# Substitutions in a minibinder against a NUDIX domain protein

The target is a NUDIX domain-containing protein from Cyanophyceae.

Target sequence: MSDTQPISSIPGPPLRVAVVALFVDGDEVLMLHQVSPPEPDCWDLPGGGLEPMEPILTGLRREVWEETGIQDFQCDRLLTVFEQFFPNADAPISHTIHLIHQCTLPVRPAMLQGDPTEVGPEGIQWRAIANLRQEDCSARAWAALRALGRVA

Starting minibinder: NEEEDELIEELIELLQELAEAIREKDVDEIIRVGIEIVRVLKKLMGEDPGLEEILEDLRRAADNPDFKAGDGIPFHQRLIRYYKKLKRKRRAQ

Predicted starting complex, target first:
């Protein structure tokens, strides 16, 4: 009976759930220049953490809108679940579950402008998959492309 | 208004500075900028128990010789979440 304690009082690293959108159009993938820790200066996918009590697809549309301005898209399916830990020597352990969704844009937007706190100077680009290197991508972005069978 | 817009611009710059301070492993700058972000957020949002908690944690970090640059990552994540809340509130109004 004493085993029911409030979760908020238990010490330990936070578990986060992130919702992530993979947009592939032909040979290109929509990516953004990530500048925030813990993976700065890489090509990442739109996405971010769920809010408390927020349904998954609601959070996905919110994060995509906040980072890219895209509203009109179809979420086709959950493509893969990517678990990520950041246990470096100088930081608390971070544990994120990424729910990576395959999504379709009916029409490429004419202009994509992200929030400067979330998107770096390289902006948001459609990037040729053939030109991507694993070391230039966030771990979740590379995992998404692998799950879709588009990279090794 | 103009004052609010200036505070928003300052907040954006400070969030970018915090991310840079973490990358440069500048602990004193992480703490200084983090505290300033909380102060700007309080001007924009008013009193918030979570912002007070962040402020208290940053003040303790200032007195903690074991605080490392990587410990700034959770602070950046917490502060970005408040910035996103502010953006959502402004869109709803």
């Amino acid at each position: 009976m004493s085993d029911t304690q409030p979760i908020s009082s238990i010490p330990g690293p936070p578990l986060r759930v992130a919702v992530v959108a993979l947009f592939v159009d032909g040979d290109e993938v929509l990516m953004l220049h990530q500048v925030s820790p813990p993976e700065p200066d890489c090509w990442d996918l739109p996405g971010g953490g769920l809010e408390p009590m927020e349904p998954i697809l609601t959070g996905l549309r919110r994060e995509v809108w906040e980072e890219t301005g895209i509203q009109d898209f179809q979420c086709d399916r959950l493509l893969t679940v990517f678990e990520q830990f950041f246990p470096n020597a100088d930081a608390p352990i971070s544990h994120t579950i990424h729910l990576i969704h395959q999504c379709t844009l009916p029409v490429r937007p004419a202009m994509l402008q992200g929030d400067p706190t979330e998107v770096g100077p390289e902006g948001i680009q459609w990037r040729a998959i053939a030109n991507l290197r694993q070391e230039d991508c966030s771990a979740r972005a590379w995992a998404a492309l692998r799950a879709l069978g588009r990279v090794a | 208004n103009e004052e609010e817009d200036e505070l928003i611009e300052e907040l954006i710059e400070l969030l970018q500075e915090l991310a840079e301070a973490i990358r440069e492993k500048d602990v004193d700058e992480i703490i200084r900028v983090g505290i300033e972000i909380v102060r700007v957020l309080k001007k924009l949002m008013g009193e918030d128990p979570g912002l007070e908690e962040i402020l208290e944690d940053l003040r303790r970090a200032a007195d903690n010789p074991d605080f490392k640059a990587g410990d700034g990552i959770p602070f950046h994540q917490r502060l970005i979440r408040y910035y996103k809340k502010l953006k959502r509130k402004r869109r709803a109004q």

All structures and effects on binding described here are computed predictions, not measurements.

## The helix 4 face

Round 1 introduces G70D and Q77R into binder helix 4, and the variant is predicted to bind better. Both original residues only graze the target, whereas Asp70 rests against target Ile93 and Arg77 lies along target Arg16 despite their like charges. Binder Ile73 also reaches target Ile93. Added packing may explain the gain, although neither substitution is tested alone. This variant becomes the parent, the best design so far and the basis for further changes.

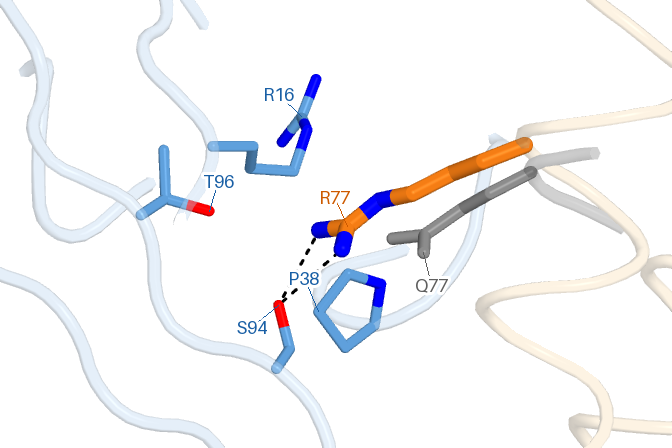
Q77R beside target Arg16, Pro38, Ser94 and Thr96, with the old side chain gray, the new one orange and target residues blue. In every panel, a dashed line is a polar contact in that particular model; the text goes by what most predictions agree on, which may be fewer bonds.

In round 2, R77N, I80V, K84Y and R91P together bring a large predicted loss. In the parent, Lys84 forms salt bridges with target Glu63, Glu66 and Glu118, Arg77 meets target Arg16, and Ile80 and Arg91 make only marginal contact. The variant cannot be placed reliably, so its contacts are unknown. Reduced positive charge and a proline within a helix are both plausible causes. The parent is kept.

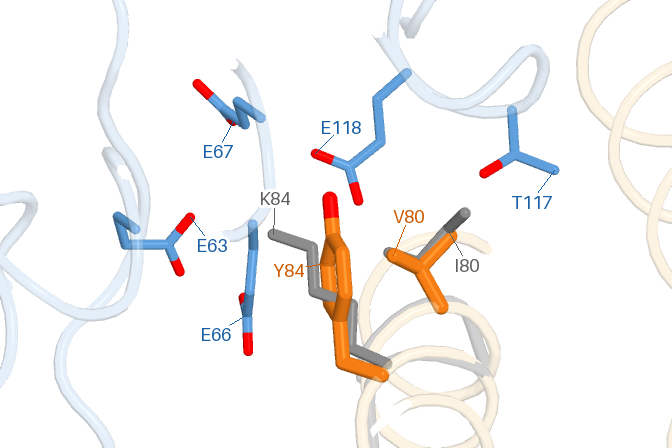
K84Y and I80V overlaid on the parent's pose, with target Glu63, Glu66, Glu67, Thr117 and Glu118.

Round 3 pairs R81L with R88G; the variant is predicted to bind far worse and is discarded. Binder Arg88 bridges target Glu51 and Glu66, while Arg81 only brushes target Gly49 and Leu50. Neither replacement keeps a consistent contact. The missing salt bridges and glycine's tendency to loosen helices could both contribute.

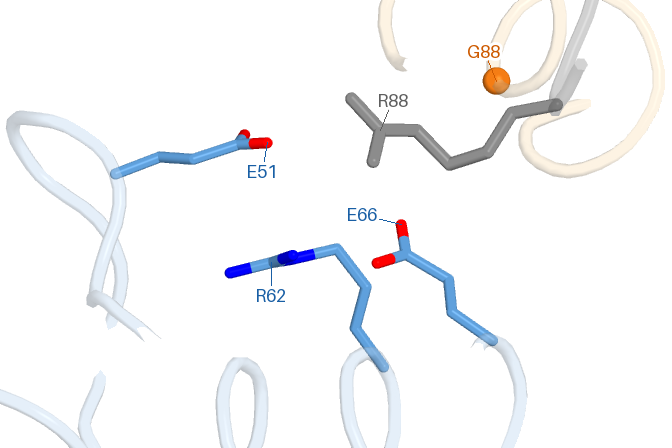
R88G with target Glu51, Arg62 and Glu66.

R91K, in round 4, leaves predicted binding about the same. The lysine settles against target Trp65, which the arginine scarcely reaches, while a salt bridge between binder Arg23 and target Asp41 disappears. Either long, basic side chain seems acceptable here, and Arg91 stays.

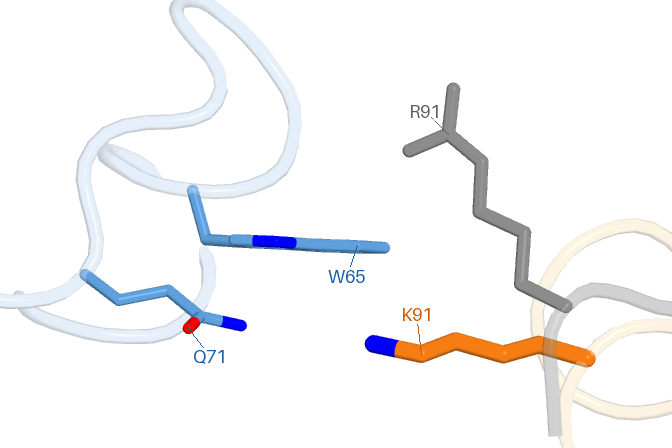
R91K with target Trp65 and Gln71.

Round 5 tests K84V alone and gives a large predicted loss, with no dependable placement of the binder. Valine cannot reproduce lysine's salt bridges to target Glu63, Glu66 and Glu118, and its β-branched side chain is poorly suited to a helix. The loss therefore need not reflect charge alone. The parent retains Lys84.

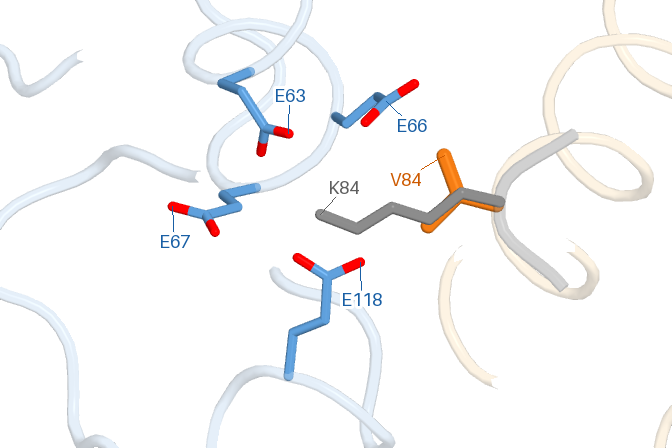
K84V overlaid on the parent's pose, with target Glu63, Glu66, Glu67 and Glu118.

## The target loops around Ser36 and Thr117

With L15F in helix 1, the round 6 variant is predicted to bind worse. Leucine and phenylalanine both lie against target Thr117, and binder Arg81 gains a hydrogen bond to the backbone of target Leu50. These contacts do not explain the loss, though the larger ring may fit less comfortably. Leu15 is kept.

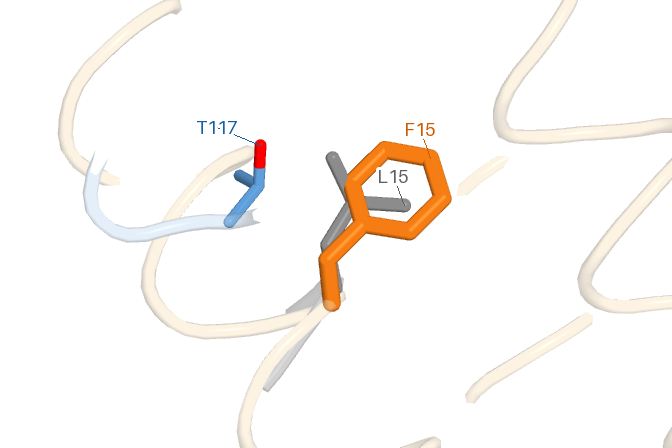
L15F with target Thr117.

Round 7 makes the substitution I80K, for a predicted gain. Isoleucine merely skims target Thr117, whereas lysine hydrogen-bonds to target Ser36 and lies against target Glu118, forming a salt bridge. A long side chain with a charged tip apparently suits this site because it reaches polar groups on both loops. Lys80 is carried forward.

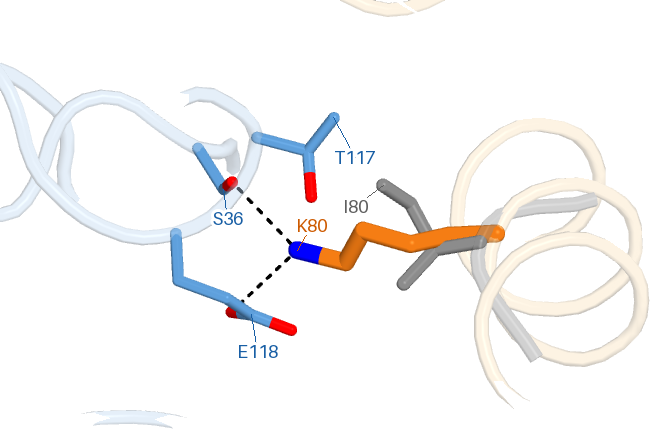
I80K with target Ser36, Thr117 and Glu118.

Round 8 combines R23K, I73V, P74I and H76Y, and the result is predicted to bind better. Lys23 contacts target Pro40 and forms a salt bridge with target Asp41, both of which the parent's arginine only grazes. Val73 preserves isoleucine's packing with target Pro37, Pro38 and Phe86. Ile74 replaces a helical proline that made little contact, and meets target Ile10. Tyr76 keeps histidine's contact with target Pro37 and adds a hydrogen bond to target Ser36.

Some packing shifts elsewhere: binder Lys80 now leans on target Thr117 instead of Glu118, and binder Asp70 leaves target Ile93. The new contacts and a more regular helix may all help, but their shares cannot be separated. All four substitutions enter the parent.

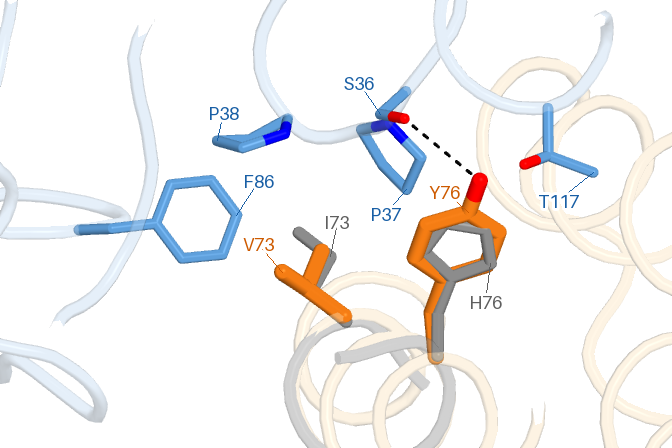
I73V and H76Y with target Ser36, Pro37, Pro38, Phe86 and Thr117.

## The ends of helix 4 and neighboring contacts

In round 9, K68R makes no appreciable difference to predicted binding and is not adopted. Neither side chain holds a steady contact from this binder loop, which probably explains the tolerance, although binder Asp70 picks up target Pro87.

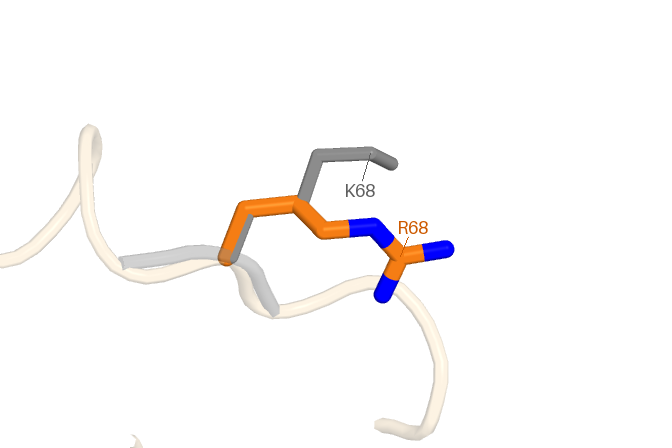
K68R, with no target residue near enough to be drawn.

The prediction for D71Y, in round 10, is level with the parent. Aspartate touches target Ile10, while tyrosine lies on target Ile93. Binder Ile74 and Phe75 gain contact with target Pro11, but binder Arg81 loses its salt bridge to target Glu51. These changes may offset one another, and Asp71 remains.

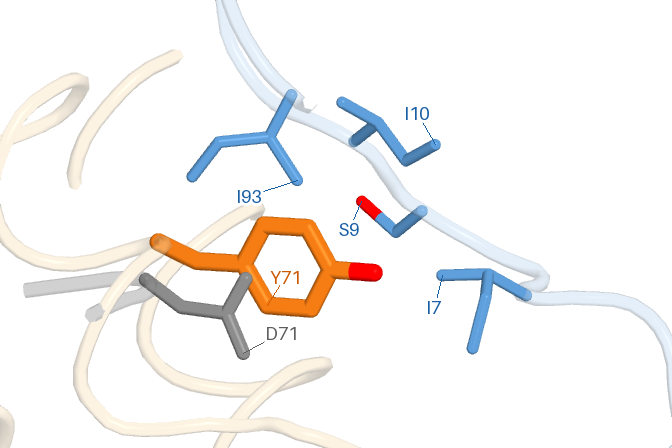
D71Y with target Ile7, Ser9, Ile10 and Ile93.

Round 11 applies I12L, I74V, R78P and R91F, producing a predicted loss. Leu12 retains the packing against target Pro116 and Thr117, but Val74 gives up target Ile10 and Phe91 gives up target Trp65. Binder position 78 has no stable contact before or after. A proline there could nevertheless distort helix 4, which would fit the loss of hydrogen bonds from binder Lys80 and Tyr83 to target Thr117 and Asp115, respectively. No single cause is isolated, and the set is dropped.

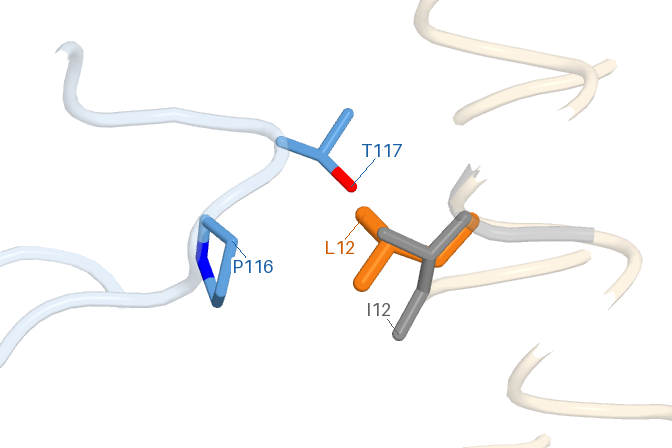
I12L with target Pro116 and Thr117.

D71Y returns with V73I in round 12, and predicted binding is essentially unchanged. Tyr71 again trades target Ile10 for Ile93, and the salt bridge from binder Arg81 again disappears. Ile73 covers target Pro37, Pro38 and Phe86 just as valine does, suggesting that this hydrophobic patch accepts either. The parent stands.

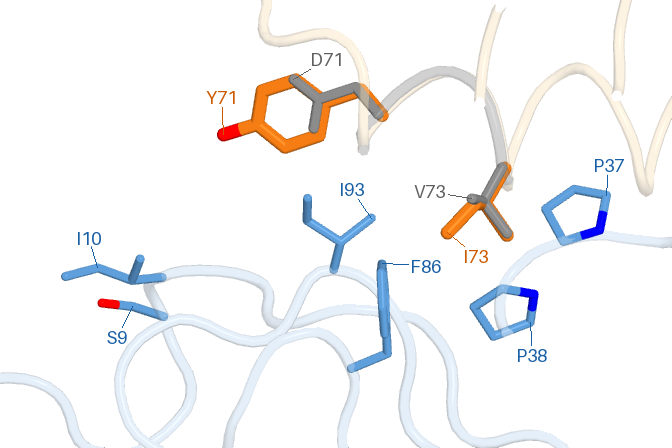
V73I and D71Y with target Ser9, Ile10, Pro37, Pro38, Phe86 and Ile93.

Round 13 couples D71Y with R91Y, yielding neither a predicted gain nor a loss. The contact changes seen earlier with Tyr71 recur, and Tyr91 takes over arginine's contact with target Trp65. That contact appears not to need a positive charge. Neither substitution is retained.

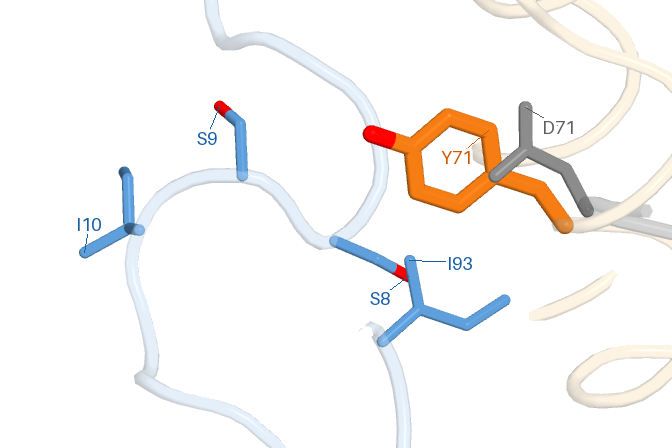
D71Y with target Ser8, Ser9, Ile10 and Ile93.

## The target's acidic patch

The K87Q variant of round 14 is predicted to bind about as well as the parent. Lysine's salt bridge with target Asp115 gives way to a glancing contact, while binder Arg88 gains packing against target Arg62. The bridge seems dispensable, but Lys87 stays.

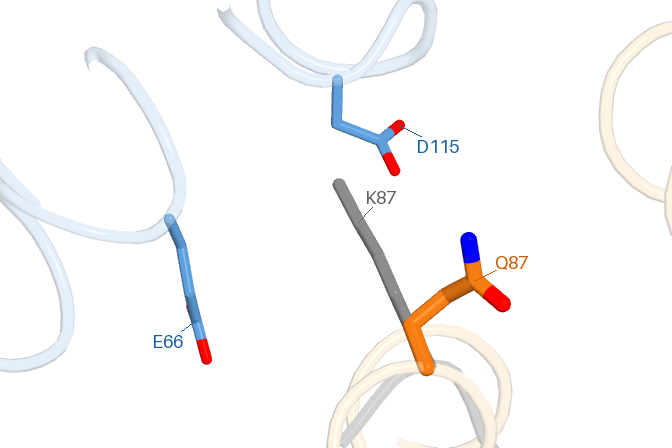
K87Q with target Glu66 and Asp115.

Round 15 brings together N64L, D71K, F75Y and K84L, with little net change in predicted binding. Leu64 loses a faint contact with target Ser9, Lys71 moves from target Ile10 to Ile93, and Tyr75 no longer holds target Ile10. Leu84 only skirts the acidic patch, forfeiting the salt bridges to target Glu63, Glu66 and Glu118.

The contacts do not explain why this is tolerated when K84V is not. Leucine may suit the helix better than valine, or the accompanying substitutions may compensate. The parent is unchanged.

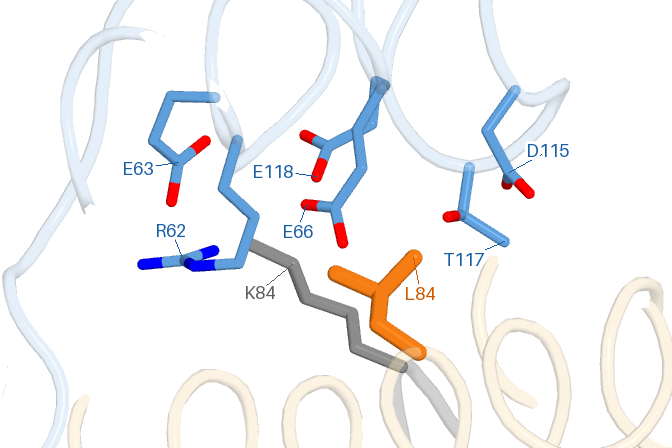
K84L with target Arg62, Glu63, Glu66, Asp115, Thr117 and Glu118.

## The whole interface

The best design overall is the round 8 variant, which carries R23K, G70D, I73V, P74I, H76Y, Q77R and I80K and is predicted to bind far better than the starting minibinder.

Final sequence: NEEEDELIEELIELLQELAEAIKEKDVDEIIRVGIEIVRVLKKLMGEDPGLEEILEDLRRAADNPDFKADDGVIFYRRLKRYYKKLKRKRRAQ

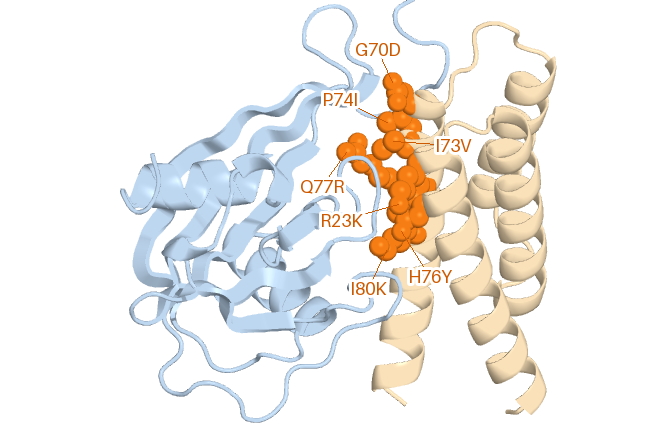
The final complex, with the target pale blue, the binder pale orange and side chains that differ from the start as orange spheres.

The predictions favor a helix 4 that offers hydrophobic packing near its beginning and long, basic side chains farther along. The clearest single gain is lysine at binder position 80, linking target Ser36 and Glu118. Valine or isoleucine at 73 covers target Pro37, Pro38 and Phe86. Binder Asp70, Ile74, Tyr76 and Arg77, like Lys23 in helix 1, are favored as members of combinations. Binder Lys84 and Arg88 complement the target's glutamates, although Lys84 can be replaced in at least one context. Binder Ile12, Leu15, Gln16 and Tyr83 hold the target loop from Asp115 to Thr117, with leucine preferred to phenylalanine at 15.

Binder positions 68, 71, 87 and 91 accept some variation without predicted benefit. The predictions disfavor valine at 84, along with combinations that remove basic residues from helix 4 while introducing proline or glycine.